The binder covers a surface of a Streptococcus VOC family protein where several strands lie beside a short helix and loops rich in methionine. Tyrosines and methionines offer nonpolar patches there, with polar and charged side chains around them. No experiment stands behind what follows: the structures and the outcomes are all predictions.

The target sequence: MKLNVQLKFSGNAEEAFLFYKDIFKTDLSPIYRYKDMAAMGMDNIPQNIGNYVANIMLSIGESKIIGYDAMEQDFKRSVNQDTLIHITPDSKEEAKRIFDALSDNGKVINPINQTPFGYYGSLIDKYGVGWEVLIEIV

The starting binder, a helical protein of 90 residues: GDDDDEEEAEENERIMLRIFRLFGELKELRKAAKKGELSEEEVLEEALEIEEEFLELMHALKAPNAGKVKEKVAEALAKEMEALAEALAQ

Helix 1 of the binder lies across this surface, while helix 3 and the loop before it meet the target's M40 to D43. Each mutant is built on, and compared with, the best design so far, called the incumbent. Edits always refer to the binder.

Mutant 1 is I15→T/F20→A/E25→L/V73→F. F20 rests against the target's Y32, D36, M37 and M40, and E25 against its M57. V73 grazes target M40, and I15 has no steady contact. The combination is predicted to be harmful, and the mutant cannot be placed reliably on the target. Alanine cannot fill the space of a phenyl ring, a plausible cause, though the other edits may contribute.

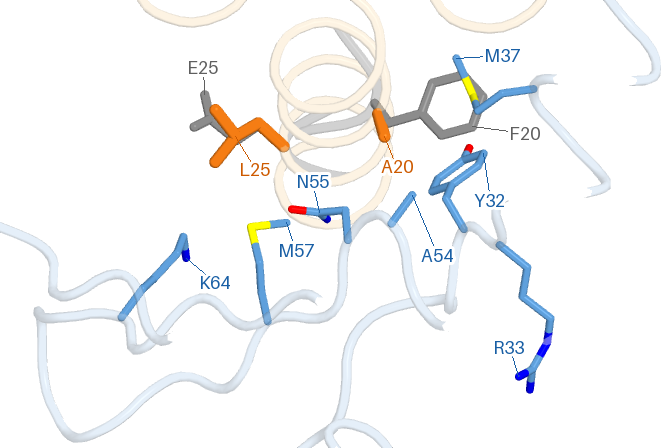
F20→A and E25→L near target Y32, M37 and M57, with old side chains gray, new ones orange and target residues blue. Here and below, any dashes link polar atoms that lie close in one sampled model; a bond that most other predictions lack is treated as absent in the text.

Mutant 2, N12→V/F20→E/R21→W/E46→Y, also replaces F20. N12 brushes the target's M42, R21 lies on its I66, and E46 forms a salt bridge with its K2. These edits are predicted to be very harmful, and no dependable complex emerges. Glutamate at 20 would bring a charge among methionines and near target D36, which may be costly, but its effect cannot be separated from the rest.

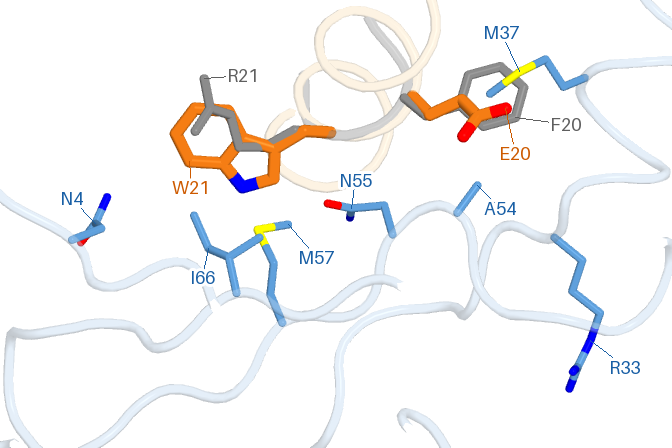
F20→E and R21→W, overlaid on the incumbent's pose, near target M37, A54, M57 and I66.

Mutant 3 carries N12→Y/E28→H. N12 only skims the target's M42, and E28 sits against its S29. The pair is predicted to be very harmful, leaving the binding mode uncertain. Both edits put rigid rings toward the ends of the contact stretch of helix 1, where they may fit poorly, but the old contacts do not explain so large an effect.

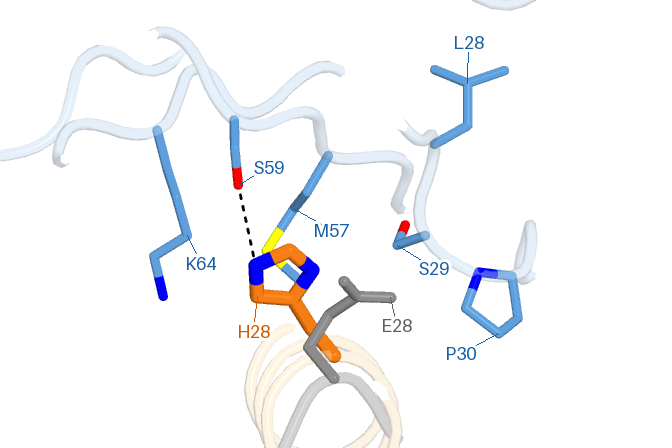
E28→H beside target S29, P30, M57 and K64.

In mutant 4, N12→D/L17→R, the edits replace the same asparagine and a leucine that touches the target's Y34, M37, A54 and Y68. The result is predicted to be very helpful, and it becomes the incumbent. D12 settles against target M42, and R17 keeps A54 and Y68. The binder's unedited E13 now hydrogen-bonds to target Y34 and leans on Y34 and M37, while its F23, K27 and E28 lose contact with target M40, Y32 and S29, respectively. The helix may have reseated slightly. Arginine can lay its long stem along a tyrosine while keeping its charge exposed, although D12 may share the credit.

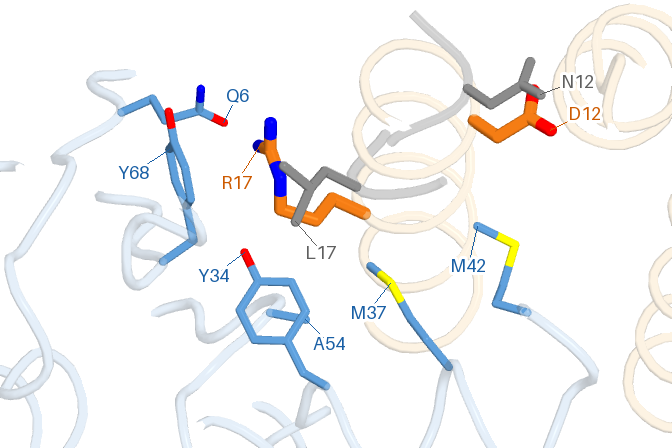
L17→R and N12→D among target Y34, M37, M42, A54 and Y68.

Mutant 5 is E13→R/R17→K/K27→R/K72→Y. E13 has its new contacts plus target M71, R17 lies on target A54 and Y68, and K27 touches target P30. K72 rests on target M40 and hydrogen-bonds to the backbone of A39. Together the edits are predicted to be very harmful, with no trustworthy placement. Reversing the charge at 13 puts a cation one helical turn from another at 17, which could be unfavorable, though the changes at 17 and 72 are also suspects.

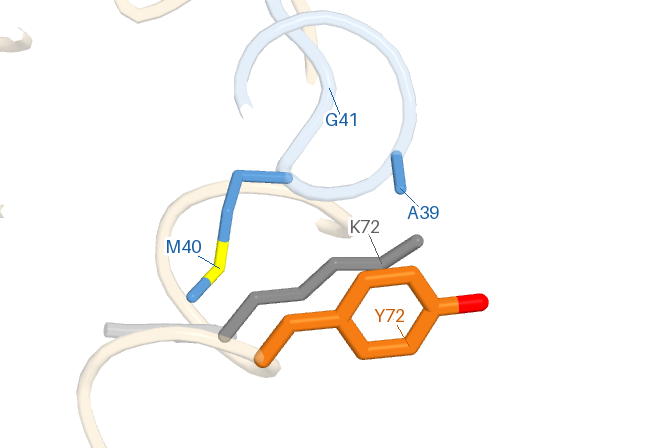
K72→Y, overlaid on the incumbent's pose, beside target A39, M40 and G41.

Mutant 6, E13→V/E28→M, removes two acids. E13 hydrogen-bonds to the target's Y34 and touches M37 and M71, while E28 now pairs with the target's K64. The exchange is predicted to be helpful and is carried forward. V13 gives up Y34 but retains both methionines, and M28 lies along target D27, S29 and K64. The binder's R21 also reaches target N55, and its K35 forms a salt bridge with target D27. Nonpolar side chains probably cost less to bury here, so a modelled hydrogen bond or salt bridge is not always worth preserving.

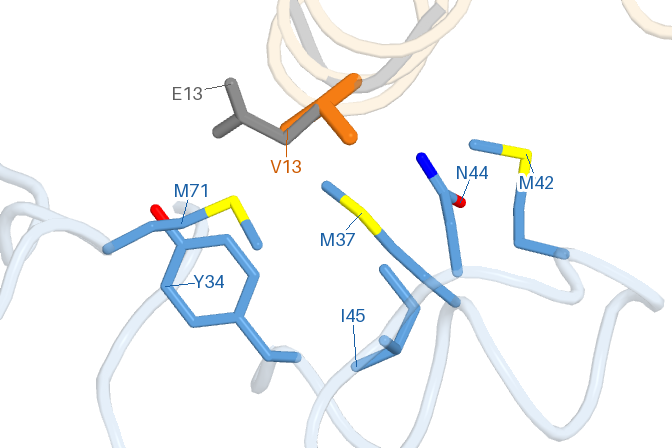
E13→V near target Y34, M37, M42 and M71.

Mutant 7 makes the edits M16→R/K27→Y. M16 nestles among the target's M37, M40 and M42, and K27 touches its P30. This mutant is predicted to be very harmful. R16 loses M40 but hydrogen-bonds to the target backbone at M42 and D43, and Y27 touches S29 as well as P30. The binder's M28 and E46 gain contacts too, while V13 loses target M37. The additions evidently do not compensate, perhaps because a charge sits badly among methionines or because tyrosine crowds the target loop.

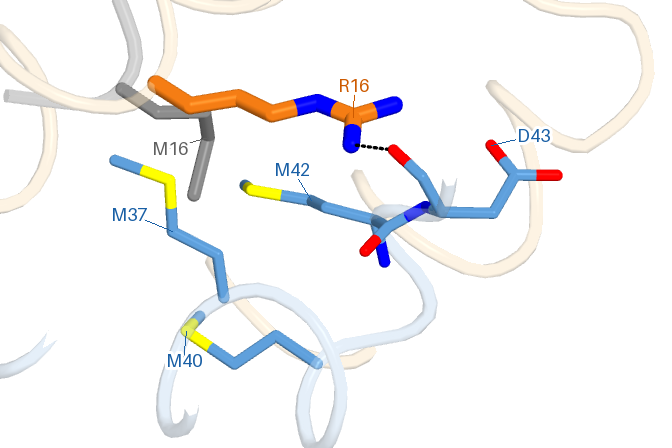
M16→R beside target M37, M40, M42 and D43.

Mutant 8 is R17→K/A76→T. In the incumbent, R17 touches the target's M37, A54 and Y68, and A76 is just within reach of its M40. The pair is predicted to be harmful. K17 keeps M37 and Y68 but loses A54, while T76 remains marginal. Since lysine preserves the charge, the reach and flat tip of arginine may be what matters, although the threonine is not tested alone.

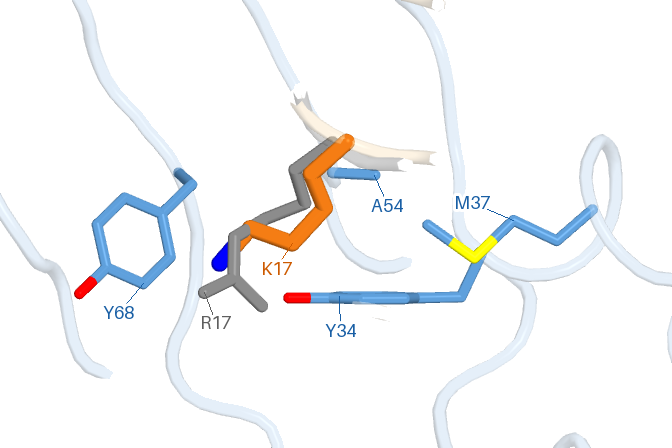
R17→K near target Y34, M37, A54 and Y68.

Mutant 9, L44→I/H59→A, alters two helix 2 residues with no lasting hold on the target. It is predicted to be harmless, with no real gain, so the incumbent stays. Neither replacement engages the target, which probably explains the tolerance.

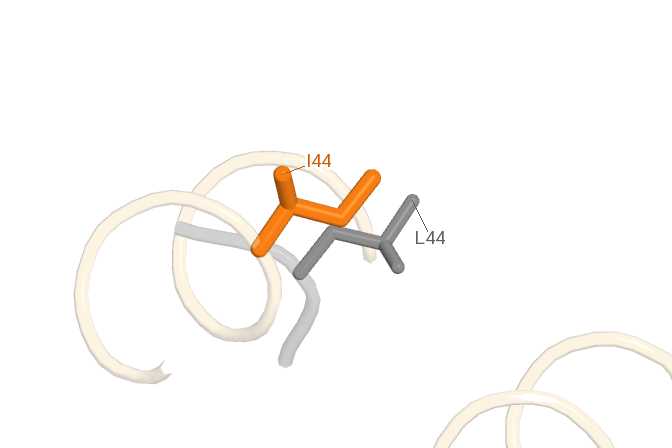
L44→I, with no target residue close enough to be drawn.

Mutant 10 combines F23→L/K27→A/E56→G/P64→K. F23 lies on the target's Y32 and K27 on its P30, whereas E56 and P64 make no steady contact. The set is predicted to be helpful and becomes the incumbent. L23 and A27 keep the same partners with smaller side chains. The binder's M16 loses target M40, and its K72 loses the hydrogen bond to target A39. Less bulk may let helix 1 sit more comfortably, but the contacts do not explain the gain, and the edits away from the target could matter.

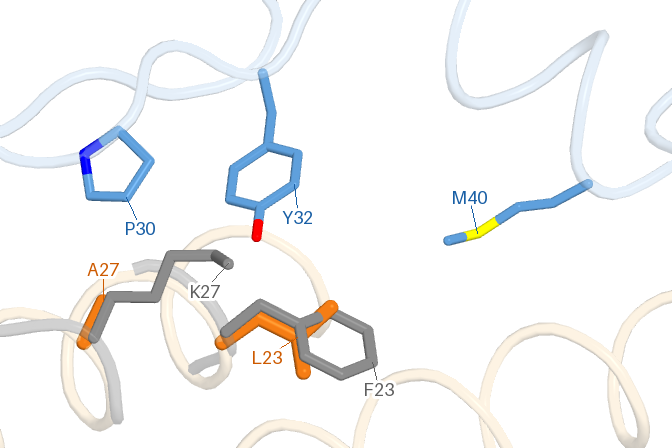
F23→L and K27→A near target P30, Y32 and M40.

Mutant 11 is R21→D/K31→Y/N65→E/K72→I. R21 now hydrogen-bonds to the target's Q6 and stretches across N55, M57 and I66. K31 touches target D27, N65 hydrogen-bonds to the backbone of target G41, and K72 rests on target M40. The edits are predicted to be very harmful. D21 retains only M57, and E65 hardly reaches G41. Y31 and I72 keep their partners, and the binder's M28 adds target D27 and L58. The likely trouble is that aspartate is too short to span the strands, and that neither acid can donate the lost hydrogen bonds.

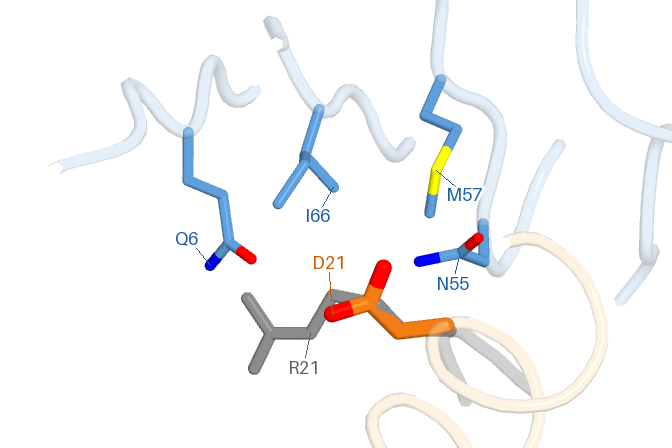
R21→D facing target Q6, N55, M57 and I66.

In mutant 12, L44→I/K79→E, neither original residue has a steady target partner. The effect is predicted to be harmless but no improvement, and the incumbent stands. The new residues also stay clear of the target, which may be why a charge reversal is tolerated. The binder's D12 and E25 pick up target M42 and K64, respectively, without evident benefit.

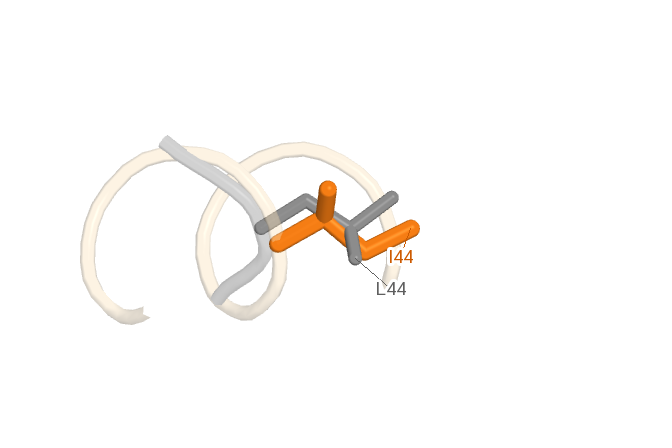
L44→I, shown without target residues because none is near enough.

Mutant 13, A33→V/V43→A/L57→Y/E82→Q, edits all three helices at positions outside the interface. It too is predicted to be harmless and about level with the incumbent, which is kept. None of the replacements binds against the target in the model, although the binder's D12 and M16 gain target M42 and M40. Such peripheral contacts seem to come and go with little consequence.

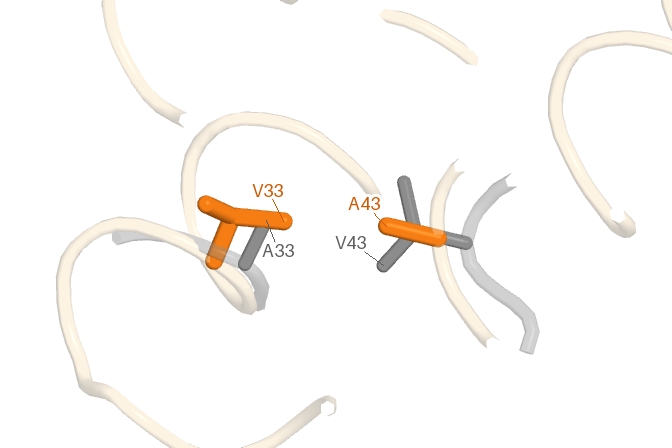
A33→V and V43→A, with no target residue in drawing range.

Mutant 14 carries K35→R/H59→A. K35 forms the salt bridge with the target's D27, while H59 has no regular contact. The edits are predicted to be harmless, making little difference, and are not adopted. R35 preserves the bridge, though the binder's K31 slips off D27. Either positive side chain appears to serve at this edge.

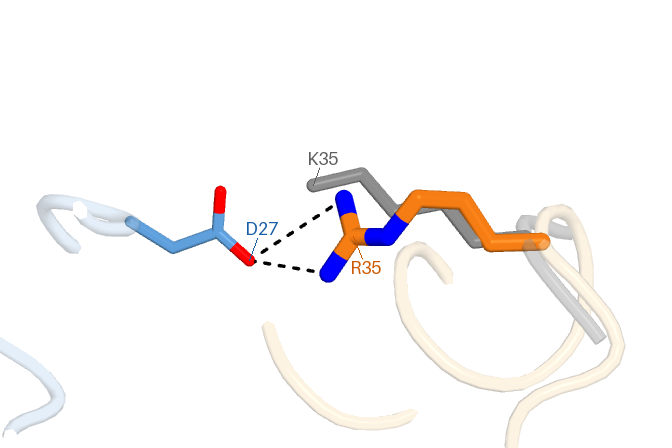
K35→R beside target D27.

Mutant 15 is R21→E/A27→V/K68→W/E80→R. R21 spans the target's Q6, N55, M57 and I66, and A27 touches its P30. K68 and E80 only graze target M40 and Y32, respectively. The combination is predicted to be very harmful. E21 keeps just M57, as aspartate did, while V27 and R80 change little in their contacts. W68 covers target M40, G41 and M42, but the binder's V69 and K72 lose their hold there, even as M16 and V73 gain M40. Losing the arginine is a likely cause, and the tryptophan may displace useful packing as well.

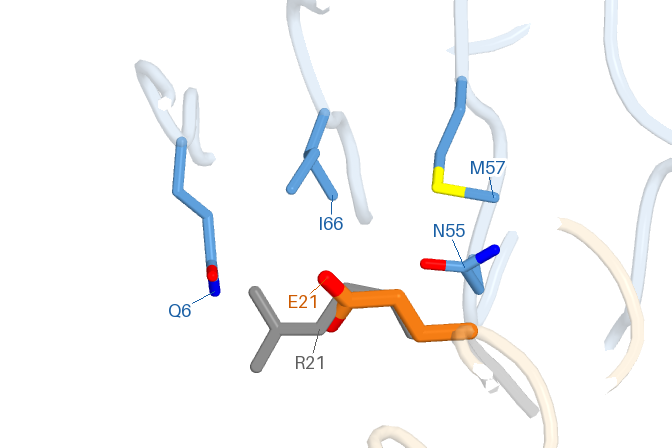
R21→E facing target Q6, N55, M57 and I66.

Mutant 16, R17→N/E80→R, replaces the arginine lying on the target's M37, A54 and Y68, and the glutamate that brushes its Y32. It is predicted to be very harmful. N17 loses Y68 and makes only glancing contact with Y34, M37, A54 and N55, while R80 stays marginal. Asparagine is probably too short to fill the site. However, E80→R also appears in mutant 15 and could contribute to both losses.

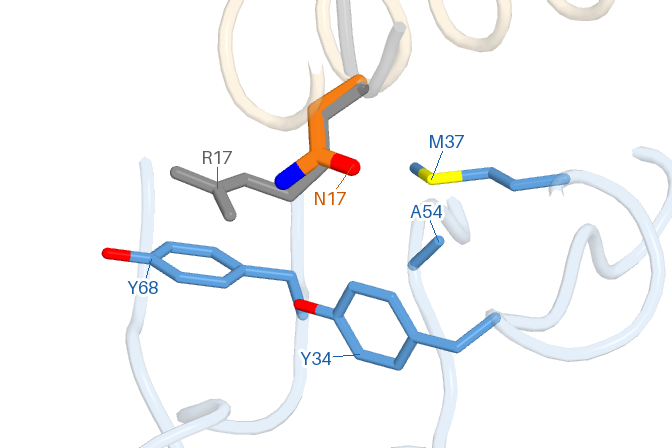
R17→N near target Y34, M37, A54 and Y68.

The best design overall is mutant 10, which accumulates N12→D/E13→V/L17→R/F23→L/K27→A/E28→M/E56→G/P64→K. It is predicted to be far better than the starting binder, and its interface is modelled with confidence.

Its sequence: GDDDDEEEAEEDVRIMRRIFRLLGELAMLRKAAKKGELSEEEVLEEALEIEEEFLGLMHALKAKNAGKVKEKVAEALAKEMEALAEALAQ

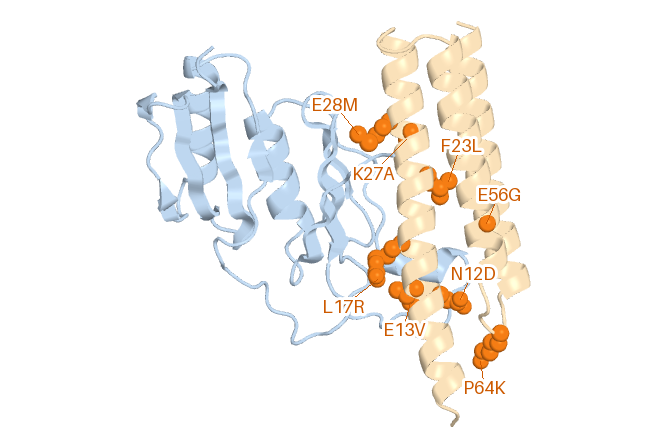
The final complex, with the target pale blue, the binder pale orange and side chains that differ from the start as orange spheres.

The predictions favor a binder that meets the target's methionines with nonpolar side chains and reaches its strands with long arginines, though every edit was tested alongside others. On helix 1, V13 and M16 cover target M37, M42 and M71, and the ring of F20 fills the space bounded by Y32, D36, M37, M40 and A54. R17 extends to target Y68, and R21 crosses N55, M57 and I66 to hydrogen-bond with Q6.

Farther along, the predictions favor the smaller L23 and A27 against target Y32 and P30, a flexible M28 by S29 and M57, and lysine or arginine at 35 opposite D27. The binder's N65, V69 and K72 hold the target's M40 to M42 edge. They disfavor shrinking or charging position 20, putting arginine at 13 or 16, shortening 17, placing acids at 21, and adding bulky rings at the margins. Edits away from the target are mostly tolerated, and extra contacts alone are a poor guide to predicted binding.